Designing a minibinder for CheW

The target is the purine-binding chemotaxis protein CheW from Thermonema.

Target sequence: MDSKQPFQTEANMPEETHLRVQLICLQVGKEYYALPIEQVKEIVTLHHITPVPLTRQFVLGVTNIRGNIIPIIQAERLFETLATEQNDDSPHKPFVIVIDGKNYLLGVLVHRLPETLNVKEKDIDRSPHIIQSEVGDQSYIKGIIRLPNRMVVLLDFHQLVESELMNQMVID

Starting binder sequence: EIYYPESSDLPEEIRERLREEYGMTEEDIENLEPEFFFSESGNYAFLARFKGRLIILTGKLEEQ

Computed backbone of the complex, before any changes:
């Protein structure tokens, strides 16, 4: 019988490796992505959208969420660079992940209820070489989390929006 | 209510936010390409392009 005390509250607590990281995990097509929970203002069901006829934008329309007028984009368009397959025959419900930027609110339309994911900082593989070989070299890719039945790509959502949305219309 | 303003017709609060939050000069604002302005009960969303970059503002107009 070994006499140990497996509890983790050692004298060196708190350490970075023991820190919990709360993430919002979402599915786009067959891929799993996560973003820091502090980048999410709220998640709601989309009940009504006012369409906007923008031929040069990714905005589907706007919605009113408790007085906030929020532009809505499809997640599939935001994730086009990362996604390898977007065919998904599973049942869909329209959910909106509301992102709080400095100057704006933005709604990202997803078709499945996002999940809360809690991991330890040590469980996030942030190795640049591994990220590049497994996912890609975009600066908004912040890590990889390997779960028993799926790989989850950690993103900085503000950087993703800035890179993928604001740069697609540039002509010098 | 949605509408597609010209840059000269933007509410002053929007112009102030463009100056303060995006660092735009009056000349920059005059060359802005508004996409739409939507408001409802003083709450709004404004989208535009400037030199190919998307500009997004959301908020609430101050009640008088």

All structures and changes in binding described here are computational predictions, and none has been checked by experiment.

Design 1. What happens when the starting binder takes three swaps, E to V at position 35, S to D at position 39 and R to E at position 49? On strand 2, E35 forms a salt bridge with target R56 and S39 has no steady contact. On strand 3, R49 rests against target M169.

Result: It ranks lower, so the start remains the current lead. The binder shifts, with V35 against target P53 and L54, D39 against target I69 and E49 against target R56. Losing the salt bridge may matter, but no swap is isolated.

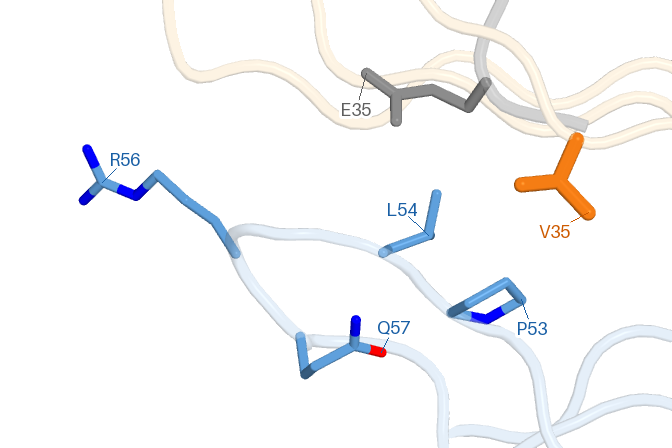
E to V at position 35 near target P53, L54, R56 and Q57, with the old side chain gray, the new one orange and target residues blue. Throughout, dashed lines are the polar contacts of just the one model drawn; only those that persist from model to model count as bonds in the text.

Design 2. What about R to S at position 53 with L to I at position 57? Both lie on strand 4, where R53 grazes target M166 and L57 grazes target N103 and Y104.

Result: Predicted binding is essentially unchanged, and neither swap is kept. The binder shifts and S53 hydrogen bonds to the backbone of target M166, while I57 stays peripheral. An added hydrogen bond need not bring a net gain.

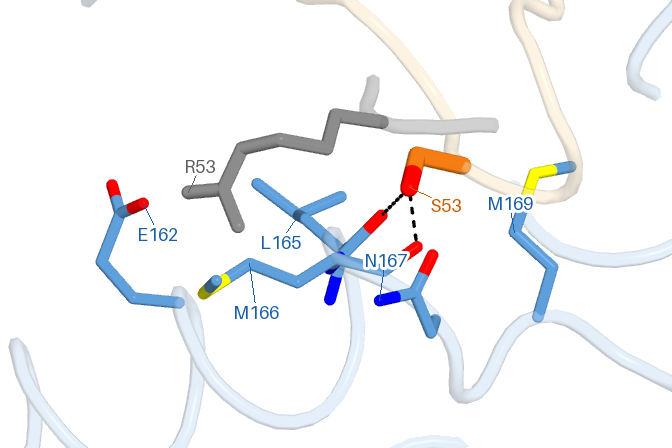
R to S at position 53, with target E162, L165, M166, N167 and M169.

Design 3. How does the binder fare with E to L at position 21 and L to K at position 57? E21, on the helix, leans on target N103, and L57 brushes target N103 and Y104.

Result: It underperforms in silico. The model cannot place it reliably, so contacts offer no explanation.

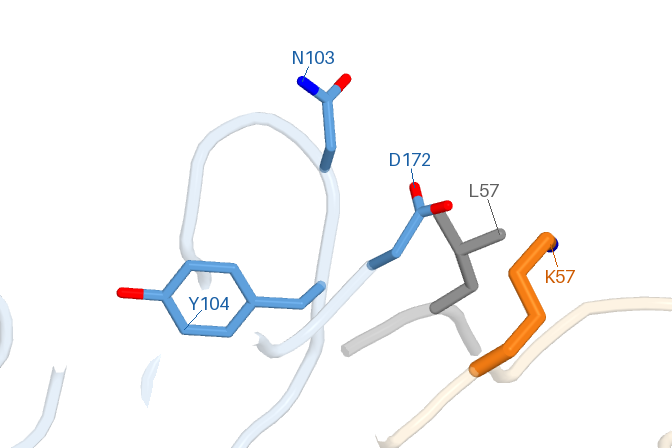
L to K at position 57, with target N103, Y104 and D172.

Design 4. What does E to F at position 35 do alone? This puts an aromatic ring in place of the acid paired with target R56.

Result: The binder is far less likely to bind, by the model, and has no dependable placement. A bulky, uncharged ring probably suits the neighborhood of that arginine poorly.

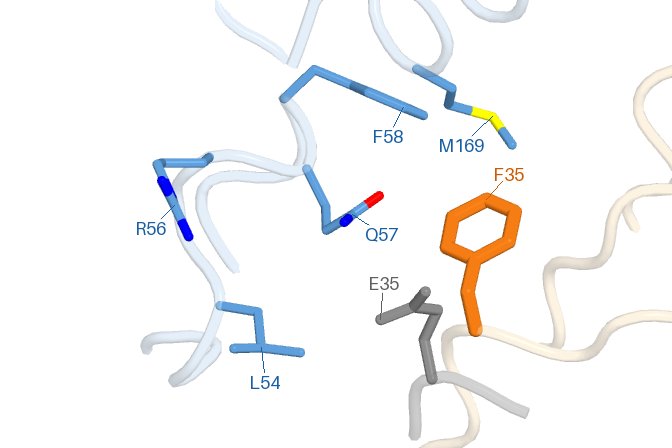
E to F at position 35, with target L54, R56, Q57, F58 and M169.

Design 5. What follows from Y to W at position 22 and E to Q at position 40? Helix residue Y22 lies against target N103, and E40 on strand 2 skims target N64 and I69.

Result: This pair ranks worse. Q40 gains a hydrogen bond to target N64, but W22 only grazes target N103. The looser helix contact may outweigh the new bond.

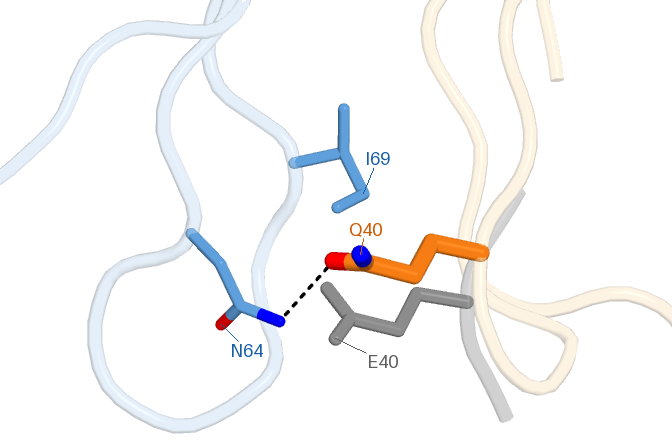
E to Q at position 40, with target N64 and I69.

Design 6. What is the effect of L to A at position 54? This strand 4 leucine sits against target L165 and M166.

Result: Predicted binding is improved, and this design becomes the current lead. A54 touches target L165 and M169, although binder N43 and L47 lose contact with target I69 and P71, respectively. A small side chain may let the strand settle more comfortably beside target L165.

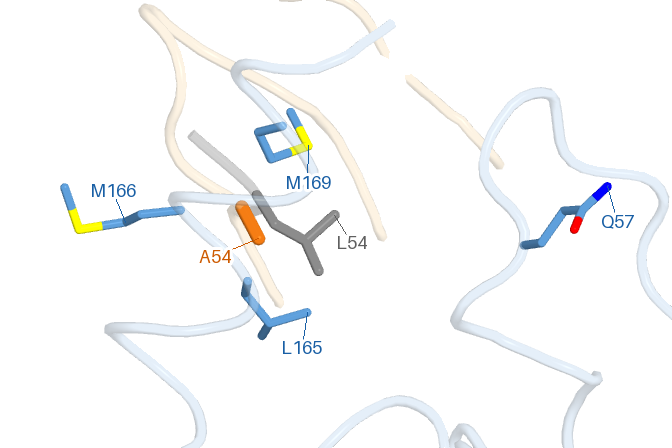
L to A at position 54, with target Q57, L165, M166 and M169.

Design 7. How do F to W at position 38 and E to Q at position 40 work together? In the current lead, F38 on strand 2 covers target T50, V62 and I69, and E40 hydrogen bonds to target N64.

Result: The design ranks much lower, with no trustworthy model of the complex. Tryptophan may be too large for this patch, though Q40 could share the blame.

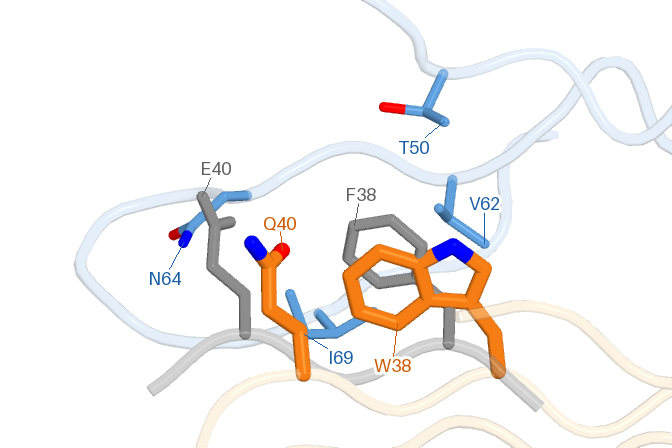
F to W at position 38 and E to Q at position 40, with target T50, V62, N64 and I69.

Design 8. What comes of A to W at position 45 and R to I at position 53? A45 on strand 3 nestles against target I69 and P71, while R53 contacts target M166.

Result: Predicted binding is sharply reduced, and the binder's position is uncertain. Crowding at position 45 is plausible, but this pair cannot establish it.

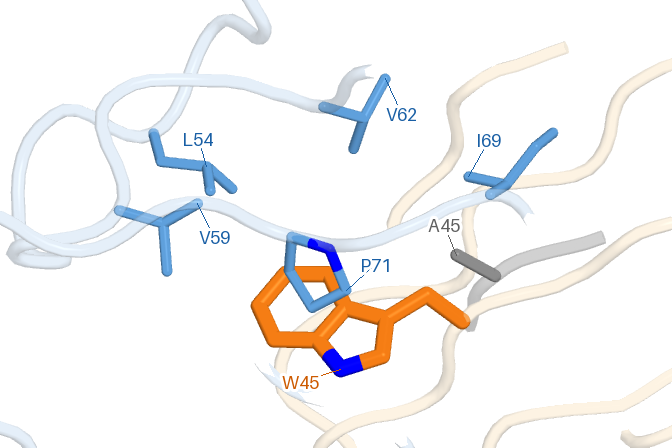
A to W at position 45, with target L54, V59, V62, I69 and P71.

Design 9. And F to L at position 38 with R to H at position 53? These replace the ring over target T50, V62 and I69 and the arginine beside target M166.

Result: The variant underperforms badly in silico, without a settled binding arrangement. Leucine may cover the patch less fully than a flat ring, although the histidine's part is unknown.

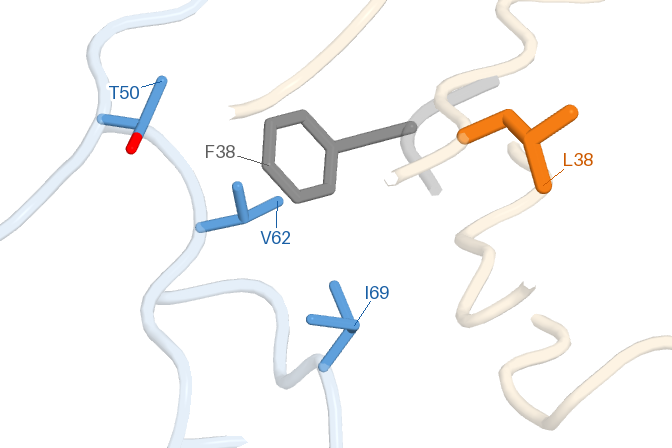
F to L at position 38, laid onto the earlier design's pose, with target T50, V62 and I69.

Design 10. What does A to W at position 45 do by itself? The alanine's methyl group meets target I69 and P71.

Result: The binder ranks far worse. W45 touches target V59 and P71 but leaves target I69, and binder Y4 and F36 lose their respective contacts with target P53 and V52. This swap is harmful even alone, probably because its bulk displaces the surrounding interface.

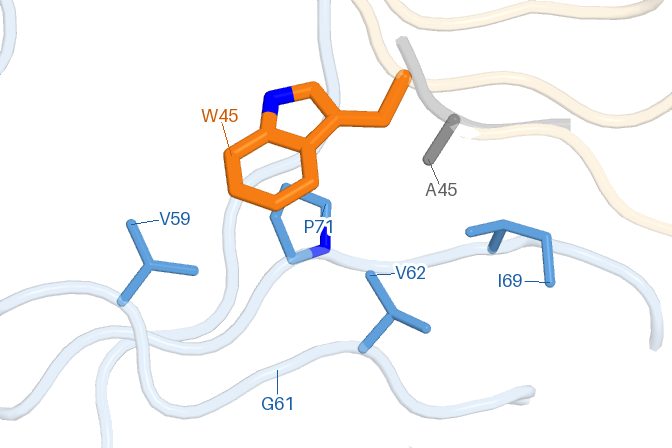
A to W at position 45, with target V59, G61, V62, I69 and P71.

Design 11. What happens with E to R at position 16, E to D at position 21 and L to W at position 47? On the helix, E16 has no lasting target contact and E21 meets target N103. On strand 3, L47 only just reaches target V59.

Result: The design outperforms the current lead in silico and replaces it, carrying all three swaps forward. W47 spreads across target F58, V59, P71, L106 and L165, while R16 stays clear of the target and D21 still meets target N103. Filling a hydrophobic hollow is the likeliest explanation, though the tryptophan is not tested alone.

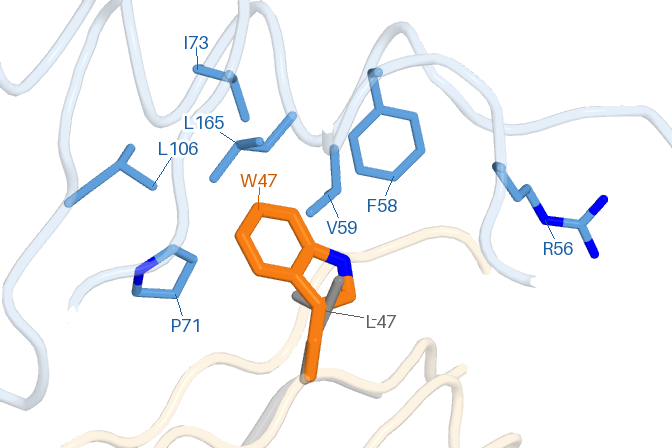
L to W at position 47, with target R56, F58, V59, P71, I73, L106 and L165.

Design 12. How does the binder respond to F to Y at position 36 and Y to T at position 44? F36 on strand 2 lies among target V52, V59 and V62, and Y44 on strand 3 brushes target I69.

Result: It is much less likely to bind, by the model, and no reliable complex emerges. Burying a hydroxyl among valines could be costly, as could removing the ring at position 44.

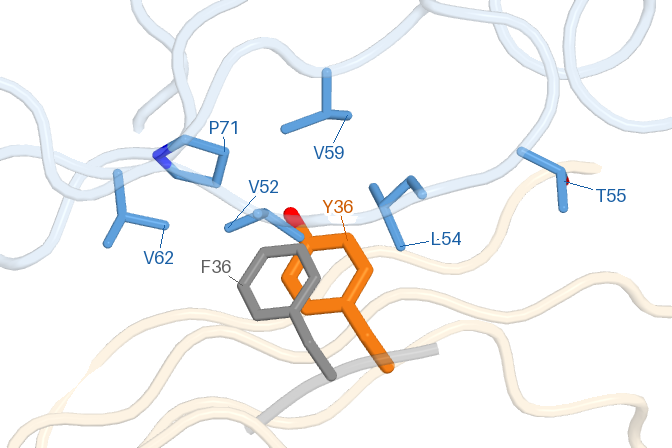
F to Y at position 36, with target V52, L54, T55, V59, V62 and P71.

Design 13. What about I to L at position 2 and F to Y at position 38? I2 on strand 1 touches target V52, and F38 covers target T50, V62 and I69.

Result: This design ranks higher and becomes the current lead. Both new residues keep the old contacts, and binder E40 now rests against target N64 and I69. Tyrosine preserves the ring, and its hydroxyl may suit a patch bordered by threonine, but either swap could supply the gain.

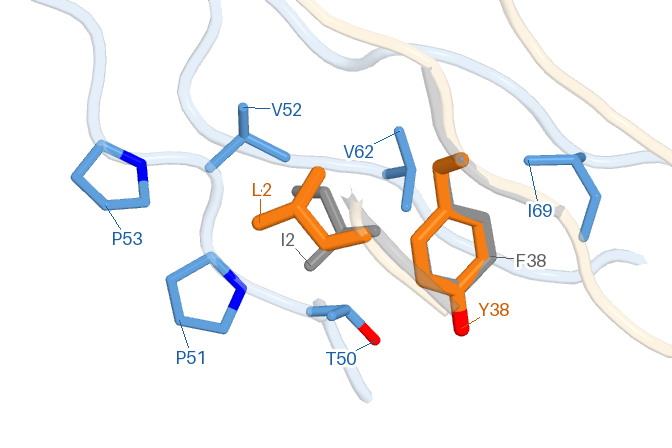
F to Y at position 38 and I to L at position 2, with target T50, P51, V52, P53, V62 and I69.

Design 14. What do A to L at position 48 and T to V at position 58 bring? A48 on strand 3 grazes target M169. T58 on strand 4 touches target P71 and Y104, pairs backbone to backbone with target N103 and hydrogen bonds to the backbone of target L105.

Result: Predicted binding is greatly reduced, and the model finds no firm placement. Valine resembles threonine in shape but lacks its hydroxyl, which may be needed here. The larger L48 could also interfere.

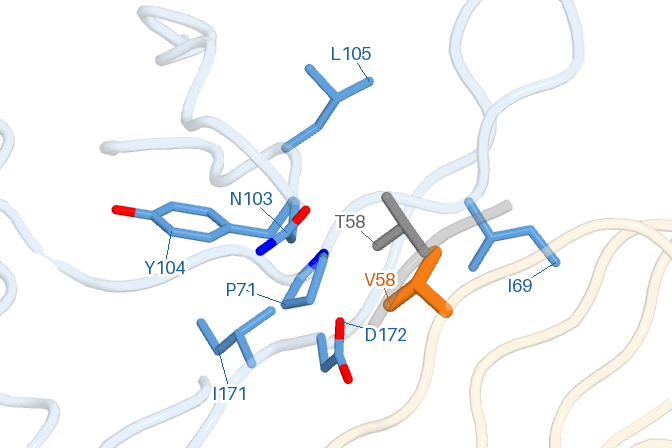
T to V at position 58, with target I69, P71, N103, Y104, L105, I171 and D172.

Design 15. What is the outcome of I to V at position 14, W to F at position 47 and K to R at position 51? Helix residue I14 and loop residue K51 make no steady target contact, whereas W47 reaches target V59, P71, L106 and L165.

Result: The design ranks far lower. F47 keeps target V59 and P71 but loses target L106 and L165, and V14 and R51 stay off the interface. An underfilled hollow seems the most likely cause.

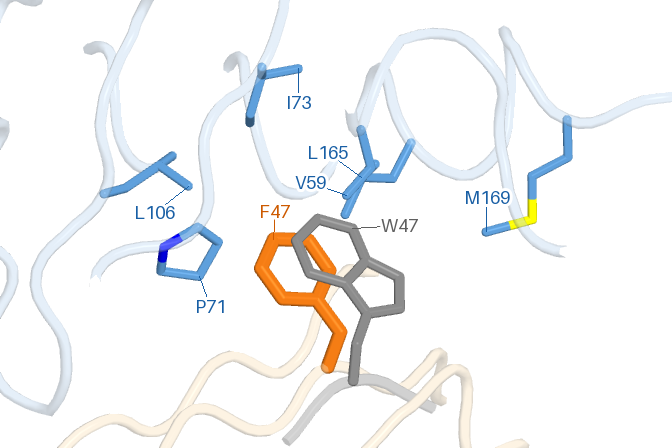
W to F at position 47, with target V59, P71, I73, L106, L165 and M169.

Design 16. How do F to M at position 36, L to T at position 57 and T to I at position 58 fare? F36 contacts target V52, L54, V59 and V62, and L57 skims target N103 and Y104. T58 hydrogen bonds to the target backbone at N103 and L105.

Result: They underperform heavily in silico, leaving the complex poorly defined. Losing the ring at 36 or the hydroxyl at 58 could be responsible, but the effects cannot be separated.

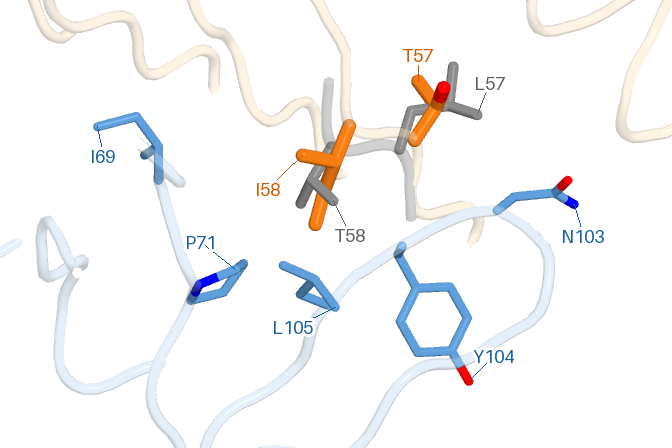
T to I at position 58 and L to T at position 57, laid onto the earlier design's pose, with target I69, P71, N103, Y104 and L105.

Design 17. What happens with E to D at position 35 and A to L at position 54? E35 now only brushes target L54 and R56, and A54 sits against target L165.

Result: The binder ranks worse. D35 has only glancing contact with target T55 and M169, while L54 touches target L165 and M169. Restoring the leucine plausibly undoes the gain of design 6.

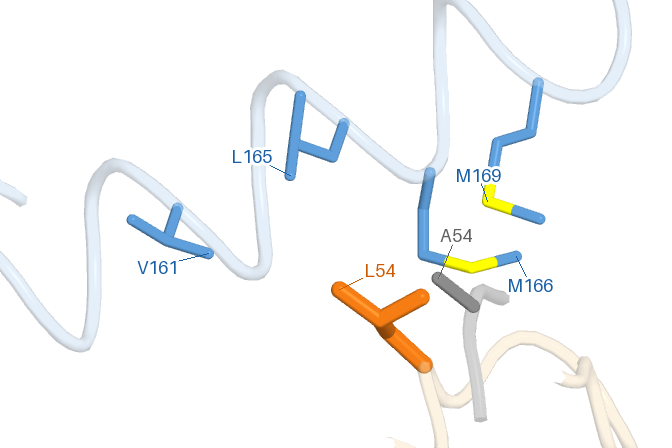
A to L at position 54, with target V161, L165, M166 and M169.

Design 18. What follows from W to F at position 47 and A to H at position 54? W47 spans target V59, P71, L106 and L165, and A54 also meets target L165.

Result: Predicted binding is reduced. F47 retains only target V59, while H54 contacts target F58 and L165. This fits a preference for a large residue at 47 and a small one at 54, without isolating either.

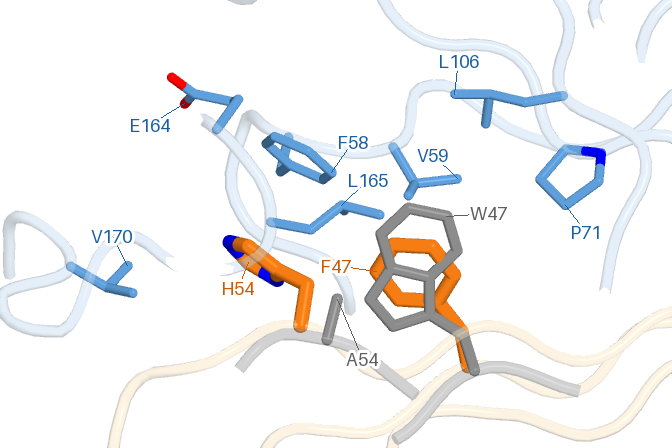
W to F at position 47 and A to H at position 54, with target F58, V59, P71, L106, E164, L165 and V170.

Design 19. How does E to D at position 35 combine with R to I at position 49? E35 grazes target L54 and R56. R49 touches target M169 and lies near the like charge of target R56.

Result: The design is more likely to bind, by the model, and becomes the current lead. D35 hydrogen bonds to target T55 and the backbone of target R56, and I49 rests against target Q57. Binder Y4 gains contact with target V52 and L54, including a hydrogen bond to the latter's backbone. Removing the charge repulsion may let this target loop approach. Since D35 also appears in the lower-ranked design 17, its value may depend on the accompanying swap.

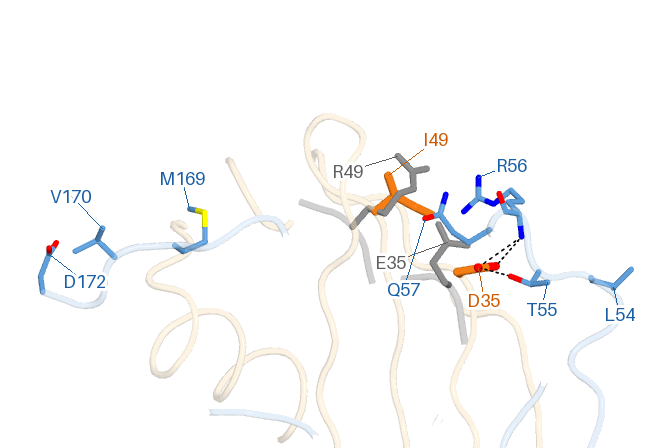
E to D at position 35 and R to I at position 49, with target L54, T55, R56, Q57, M169, V170 and D172.

Design 19 is the best overall, ranking far higher than the start with a confidently predicted interface. It carries L2, R16, D21, D35, Y38, W47, I49 and A54.

Final binder sequence: ELYYPESSDLPEEIRRRLREDYGMTEEDIENLEPDFFYSESGNYAFWAIFKGRAIILTGKLEEQ

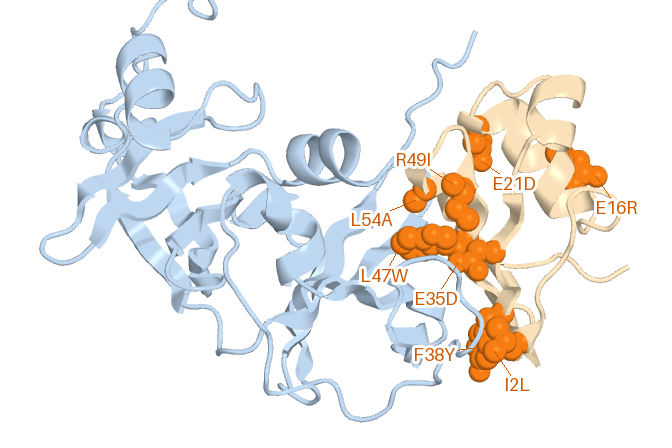
The whole final complex, with the target pale blue, the binder pale orange and the side chains that differ from the start as orange spheres.

The predictions favor a binder sheet with hydrophobic side chains sized to each part of CheW. They prefer tryptophan at 47 for the hollow around target V59, P71, L106 and L165, phenylalanine at 36 among the target's valines, and tyrosine or phenylalanine at 38 over target T50, V62 and I69. Alanine is favored at 45, against target I69 and P71, and at 54, beside target L165.

Around that core, the favored design has threonine at 58 to hydrogen bond with the target backbone, and a short acid at 35 together with an uncharged residue at 49 near target R56. The clearest things to avoid, according to the predictions, are tryptophan at 45, phenylalanine at 35 and leucine in place of alanine at 54. Shrinking W47, replacing F36 or T58, and putting leucine or tryptophan at 38 also look unfavorable, though those changes are seen only alongside other swaps.